Q: The target is a putative ankyrin repeat protein from Trichomonas vaginalis.

Target sequence: MDHLEVVKYLIYCGCNKNEKTDVNNSVIHWATLKGNFDVVEYLVSIRANLNDKNNDGQTPLDLAKENQNENENYRKIVNLLFKAGAR

Starting minibinder: SKVPSKKAQVELLISMLGLIRLAYENFHSEEDKRLKQKLIMLAVELAFSEPEEVTEKMYKKIMSVVKKIEAKHGKELPDAINKVKKRIRKMLN

Folding the sequences together gives this model.
């Protein structure tokens, strides 16, 4: 199952792109946490909120920075979010 | 007898997406919107989880939301609801 296809389908079905789980992670928090660059890129393109904080007080950019030394996808996400005006 | 297979996880996800689509098409009250968003966010969490990260707690959360949808709409979407319930029962065995 392609994660990008699933996220696009859920948005089509009325997912509020800024909705949060019980731990206050939005879709972009989950995509960032898992290093899914293509999903983060999509969510930025549809103007998802880049600055919501989860229960740990972390924005998507904070999550990406925390993980940026683990692999290249996190560094790409950091750059993407920074260029998009995330804080 | 152990960690759910990736196939079983994908089958559950697909059944949830089917229910979400039908609920989106057919149910529009504010309570229905809240139930749909809860099911959507559980589908997001399931989609981004590795098989070993998927827990019985997650399945029980999905079942709880589905049962609330069933209480309101079971006569309208019995097949879609039962498909999700069947997949959850399969994964709990």
């Amino acid at each position: 199952m392609d994660h990008l296809e699933v996220v696009k389908y859920l948005i089509y079905c009325g997912c509020n792109k800024n909705e949060k789980t019980d731990v206050n992670n939005s879709v972009i928090h989950w995509a960032t946490l898992k290093g899914n660059f293509d999903v983060v890129e999509y969510l930025v393109s549809i103007r998802a909120n880049l600055n919501d904080k989860n229960n740990d007080g972390q924005t998507p950019l904070d999550l990406a920075k925390e993980n940026q030394n683990e692999n290249e996808n996190y560094r790409k996400i950091v750059n993407l979010l920074f260029k998009a005006g995330a804080r | 007898s152990k960690v759910p297979s990736k196939k079983a996880q994908v089958e559950l996800l697909i059944s949830m997406l089917g229910l979400i689509r039908l609920a989106y098409e057919n149910f529009h009250s504010e309570e229905d919107k809240r139930l749909k968003q809860k099911l959507i966010m559980l589908a997001v969490e399931l989609a981004f989880s590795e098989p070993e990260e998927v827990t019985e707690k997650m399945y029980k959360k999905i079942m709880s939301v589905v049962k609330k949808i069933e209480a309101k709409h079971g006569k309208e979407l019995p097949d879609a609801i039962n498909k999700v319930k069947k997949r959850i029962r399969k994964m709990l065995n």

A: All structures and binding effects here, however plausible, are computed rather than measured.

Q: The first trial is I40K+M41L+A47G+E53V. Binder Ile40 touches target Leu10 and Cys15, Met41 lies against target Glu19 to Thr21 and Val27, Ala47's backbone hydrogen-bonds to target His3, and Glu53 pairs with target Lys34. Stronger binder, weaker binder, or no change?

A: A much weaker binder is predicted, with no reliable pose. Burying lysine beside target Leu10 may be costly, though no mutation is isolated.

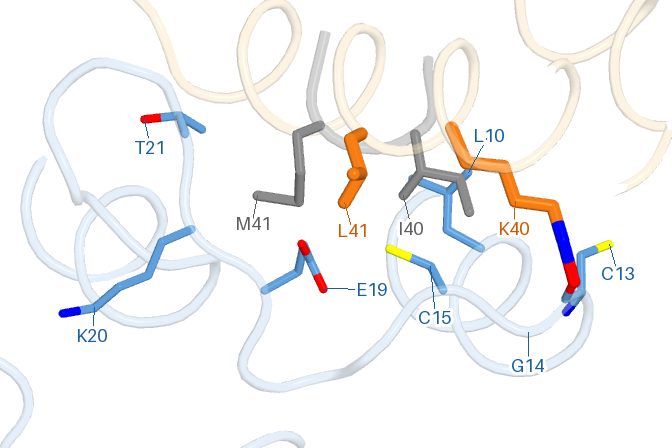
M41L and I40K near target Leu10, Cys15 and Glu19, with old side chains gray, new ones orange and target residues blue. Dashes in these pictures mark polar contacts in a single prediction; the text goes by what most predictions agree on, which may be fewer bonds.

Q: In I14M+Q37H+F48Y+E53D, Ile14 touches target Met1, Gln37 bonds to target Gly14's backbone, Phe48 nestles among target His3, Val7, Trp30, Ala31, Lys34, Asn36 and Val39, and Glu53 pairs with that lysine. What is the net effect?

A: A predicted loss in binding. His37 keeps the bond, but Met14 and Asp53 disengage, and Tyr48 loses target Val7, Asn36 and Val39. Its hydroxyl may suit this largely nonpolar pocket poorly.

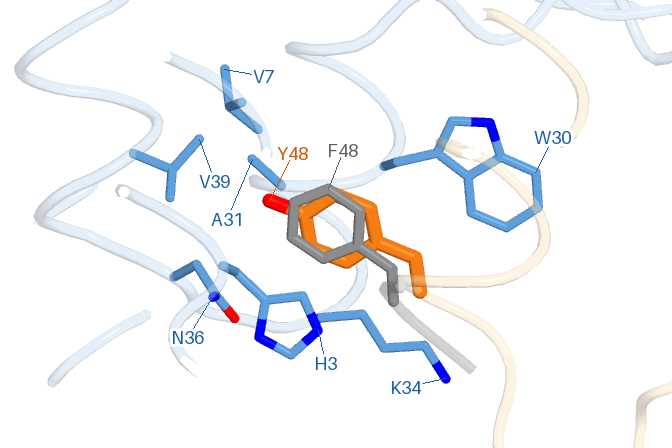
F48Y among target His3, Val7 and Trp30.

Q: In Y24H+K60E, Tyr24 rests on target Cys13 and Gly14, while Lys60 has no lasting contact. How should complex formation respond?

A: It is predicted to be favoured, making this the working design. Binder His24 and Lys36 now hydrogen-bond to target Cys13's backbone, although Gln37 loses its bond. Satisfying exposed backbone at this helix end plausibly helps.

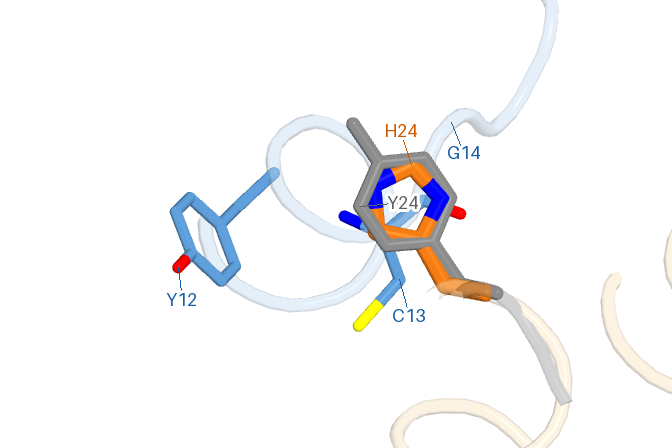
Y24H beside target Tyr12, Cys13 and Gly14.

Q: Q37D+F48K changes Gln37, now only grazing the target's Gly14 loop, and the pocket-filling Phe48. Does affinity improve on the working design's?

A: No, predicted affinity is far poorer, and the pose is uncertain. A charge among target Val7, Trp30 and Ala31 is a likely liability.

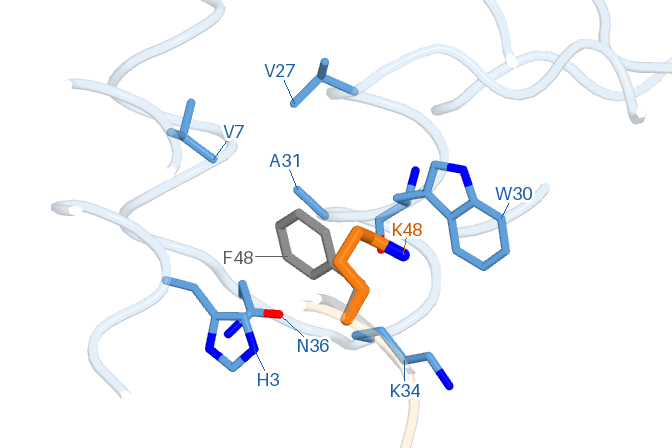
F48K, overlaid on the earlier pose, near target Val7, Trp30 and Ala31.

Q: In I40L+K61L, Ile40 touches target Leu10 and Cys15, and Lys61 forms a salt bridge with target Asp22. Does binding stay intact?

A: No, it is predicted to suffer. Leu40 keeps those neighbours, but the bridge disappears and binder Ile20 loses target Leu10. Either loss could matter.

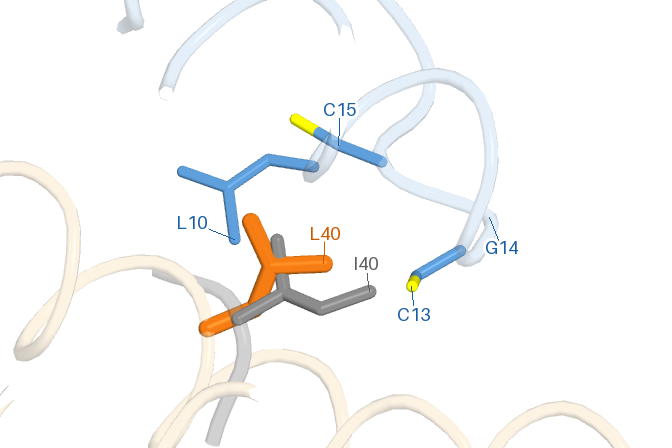
I40L beside target Leu10 and Cys15.

Q: L17V+H24K+I40L+F48T alters Leu17, against target Tyr9 and Leu10; His24, bonded to target Cys13; Ile40, beside target Cys15; and Phe48 in its pocket. Is binding enhanced?

A: No, modelled binding is greatly diminished, with no dependable pose. Threonine is probably too small for the pocket, though the other mutations may contribute.

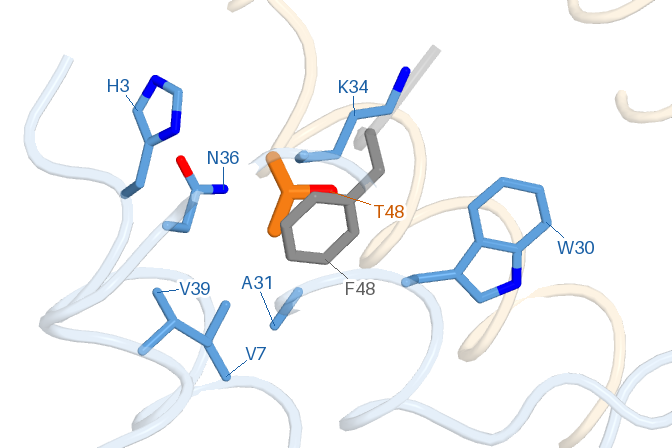
F48T among target His3, Val7 and Trp30.

Q: L17Y+K36W replaces Leu17, on target Tyr9 and Leu10, and Lys36, bonded to target Cys13. Stronger, weaker or unchanged?

A: Far weaker in the prediction. Both aromatic rings may crowd the interface, but no trustworthy pose supports that guess.

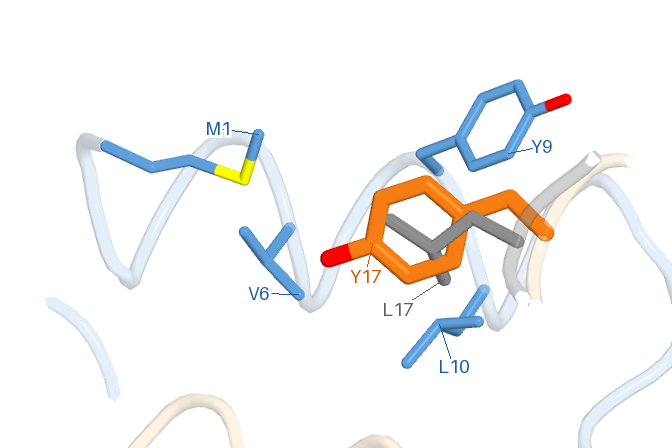
L17Y near target Val6, Tyr9 and Leu10.

Q: L17I+I40V changes binder residues that both touch target Leu10. What is the net effect on binding?

A: A large predicted loss. Val40 keeps its partners, while Ile17 retains target Tyr9 but loses Leu10. This patch seems to need a particular shape and reach as well as hydrophobicity.

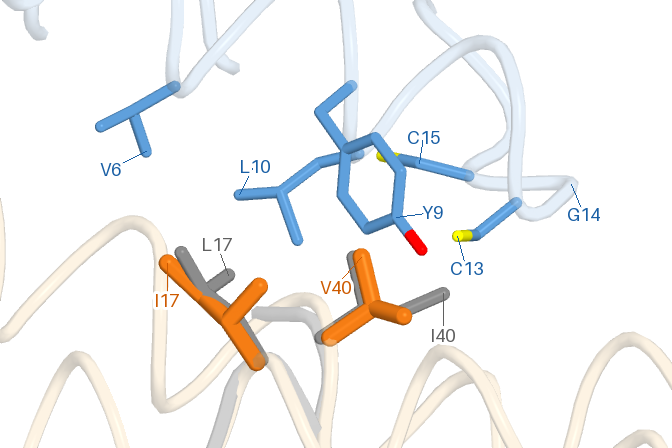
I40V and L17I around target Tyr9, Leu10 and Cys15.

Q: F48H+K61A replaces Phe48, against target Val7 and Trp30, and Lys61, paired with target Asp22. What happens to complex formation?

A: It is predicted to be strongly disfavoured, with no settled pose. Histidine's smaller, polar ring may fill the pocket poorly, and alanine cannot form a salt bridge.

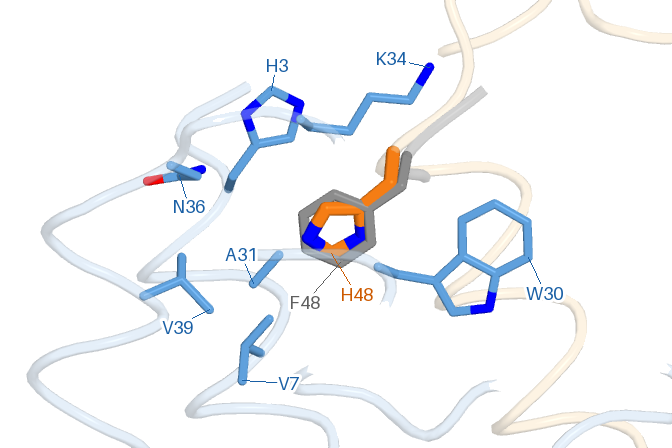
F48H among target Val7, Trp30 and Ala31.

Q: L17V+F48Q changes Leu17, on target Tyr9 and Leu10, together with Phe48 in its pocket. Is affinity better?

A: No, computed affinity is much poorer. The binder shifts, Val17 misses target Leu10, and Gln48 hydrogen-bonds to target Asn36. That bond apparently cannot make up for the lost nonpolar packing.

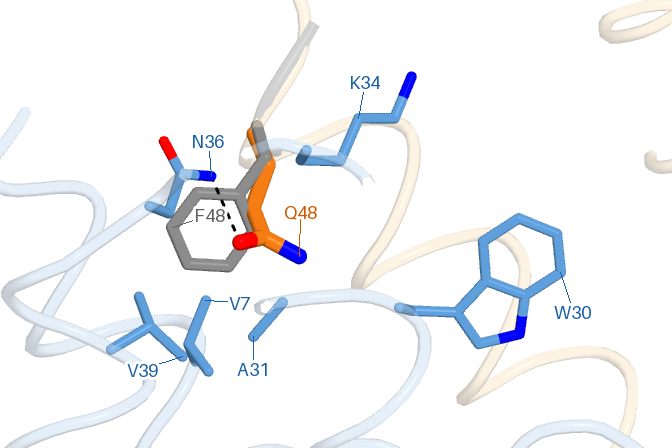
F48Q near target Trp30 and Asn36, with the old binder overlaid on the new pose.

Q: In Q9V+K36L+E50D+R89K, only Lys36 has a steady contact beforehand, its bond to target Cys13. Does binding survive?

A: Yes, and it is predicted to improve, so this becomes the working design. Leu36 merely brushes target Cys13, but Asp50 forms a salt bridge with target Lys34. Binder Gln37 regains its bond to target Gly14 and meets Cys15, while binder Leu17's backbone bonds to target Tyr9. These gains may outweigh the lost bond, though no single mutation can be credited.

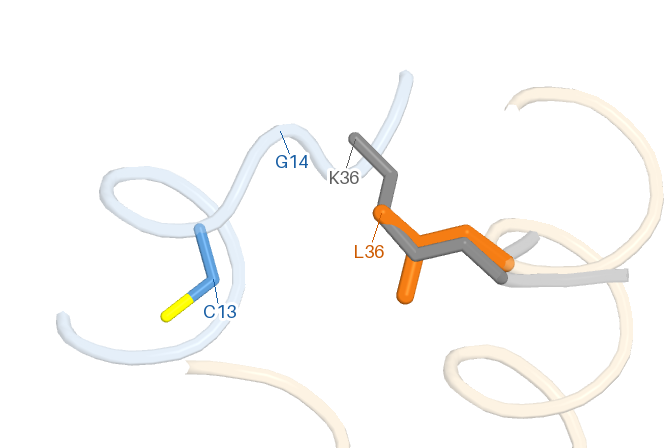
K36L beside target Cys13 and Gly14.

Q: L17P+D50S changes Leu17, against target Tyr9 and Leu10, and Asp50, paired with target Lys34. Is binding enhanced?

A: No, predicted binding drops sharply, leaving no credible pose. Proline probably disrupts the binder's first helix, and serine lacks the bridge's charge.

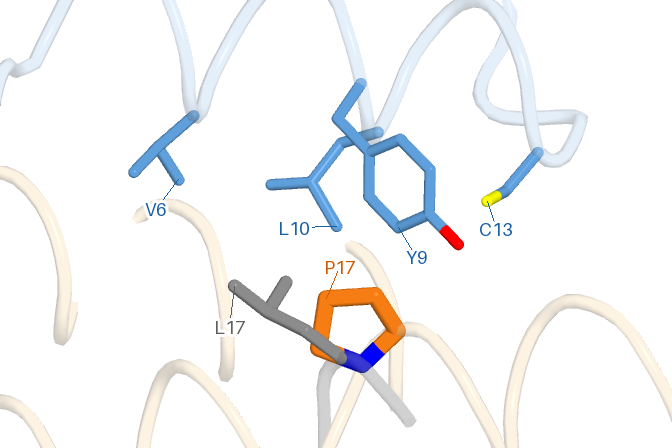
L17P near target Tyr9 and Leu10.

Q: In L42R+E45D, on the binder's second helix, Leu42 has no stable contact and Glu45 leans on target Trp30. Stronger, weaker or the same?

A: Stronger, by prediction, and both mutations join the working design. Arg42 takes over binder Lys61's salt bridge to target Asp22, and Asp45 hydrogen-bonds to target Thr21 and Trp30. Together these seem to offset some lost packing and the like charges of binder Asp45 and target Asp22 sitting close.

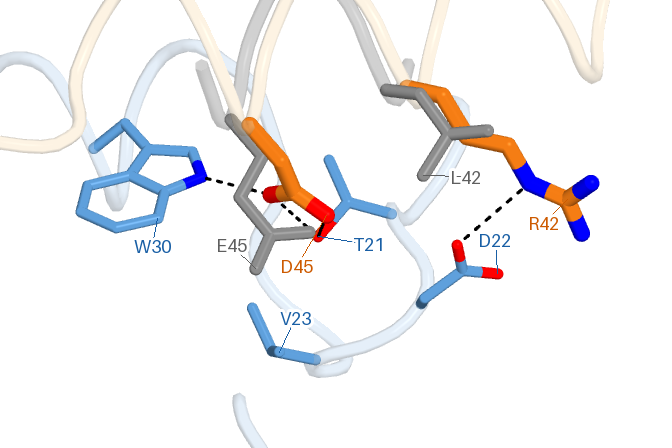
E45D and L42R near target Thr21, Asp22 and Trp30.

Q: R42L+V44I+D45E+K67E reverses that pair and also changes Val44, on target Thr21 and Val27, and Lys67, which lacks a steady partner. Does affinity rise?

A: No, it is expected to fall. Ile44 reaches target Leu10, Val27 and Trp30, and binder Lys61 recovers its bridge, but Leu42 disengages and Glu45 lacks aspartate's hydrogen bonds. The lost polar contacts may matter more than the added packing.

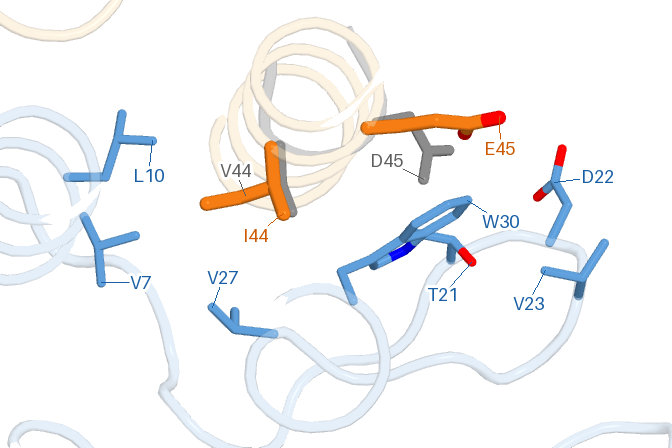
V44I and D45E near target Thr21, Val27 and Trp30.

Q: In R34L+S49N, binder Arg34 pairs with target Glu19, and Ser49 skims target Trp30. What is the outlook for complex formation?

A: It is predicted to be heavily disfavoured. Losing the salt bridge is a plausible cause, but without a reliable pose the contacts cannot settle it.

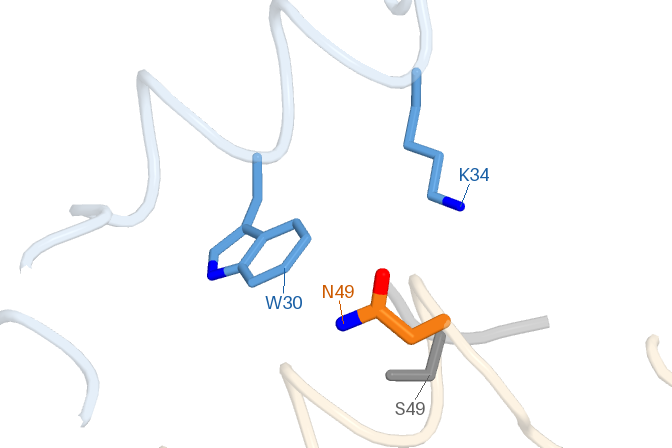
S49N beside target Trp30 and Lys34.

Q: L17A+R34Y+L36K+Q37D changes Leu17, on target Tyr9 and Leu10; Arg34, paired with target Glu19; Leu36, grazing target Cys13; and Gln37, now bonded to target Asn16's backbone. Is binding preserved?

A: No, modelled binding is severely impaired and the pose unresolved. Nonpolar packing and polar links are probably lost together.

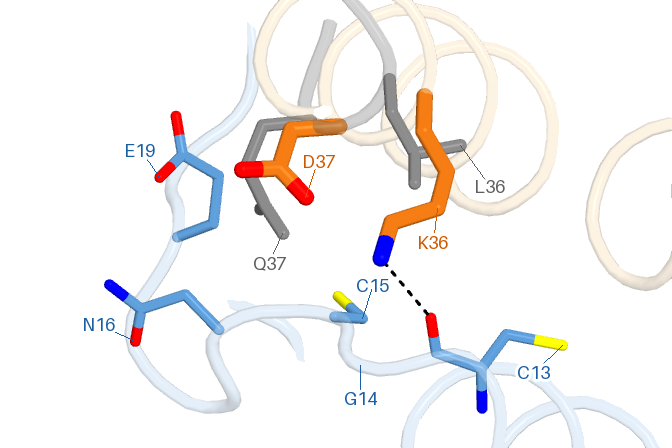
Q37D and L36K near target Cys13, Asn16 and Glu19.

Q: In I20V+H24Q, Ile20 touches target Leu10 and Cys13, and His24 bonds to that cysteine's backbone. Is binding enhanced?

A: No, predicted binding is essentially unaltered, so the working design stays. Both new residues touch target Cys13, but the Leu10 contact and hydrogen bond go, suggesting neither is essential here.

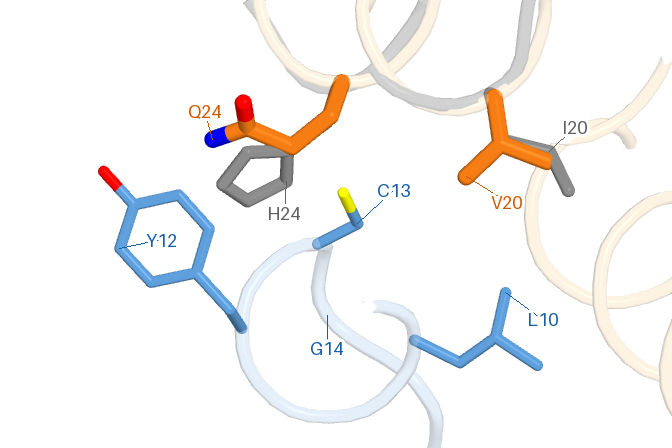
H24Q and I20V near target Leu10 and Cys13.

Q: D45H+K61L replaces Asp45, bonded to target Thr21 and Trp30, and Lys61, resting on target Asp22. Stronger, weaker or unchanged?

A: Much weaker, as computed, with no convincing pose. Bulkier histidine may fail to reproduce aspartate's hydrogen bonds, though K61L could contribute.

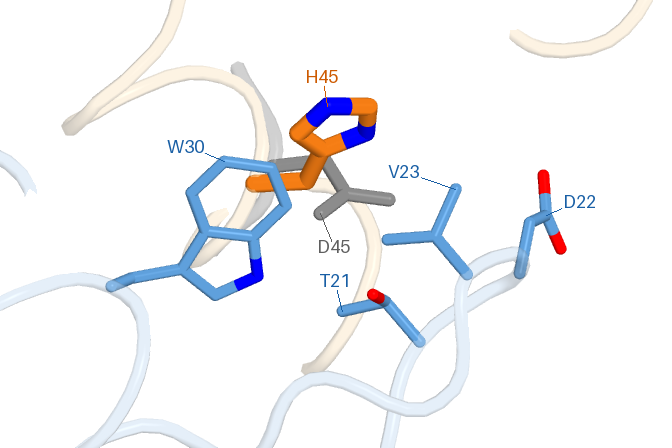
D45H near target Thr21, Asp22 and Trp30.

Q: Which design comes out best overall?

A: The one carrying Q9V+Y24H+K36L+L42R+E45D+E50D+K60E+R89K, predicted to bind far better than the start, with a confidently modelled interface.

Its sequence: SKVPSKKAVVELLISMLGLIRLAHENFHSEEDKRLLQKLIMRAVDLAFSDPEEVTEKMYEKIMSVVKKIEAKHGKELPDAINKVKKRIKKMLN

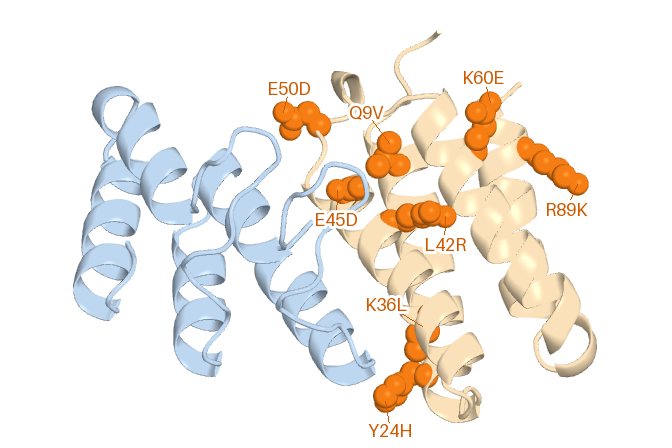
The whole complex, with the target pale blue, the binder pale orange and side chains differing from the start as orange spheres.

Q: What does this target want from a binder?

A: The predictions favour a closely fitted nonpolar core: phenylalanine at binder position 48 among target His3, Val7, Trp30 and Ala31, leucine at 17 against target Tyr9 and Leu10, and isoleucine at 40 against target Leu10 and Cys15.

Around it, they favour complementary polar groups: Arg34 and Arg42 facing target Glu19 and Asp22, Asp50 and Glu53 facing target Lys34, a short Asp45 bonding to target Thr21 and Trp30, and Gln37 reaching the target's loop backbone. Binder positions 20 and 24 tolerate modest change.

Since mutations come in groups, each preference is an inference. Still, the predictions argue against polar or smaller residues at 48, reshaping 17 or 40, proline within the contact helix, and removing salt bridges without replacement.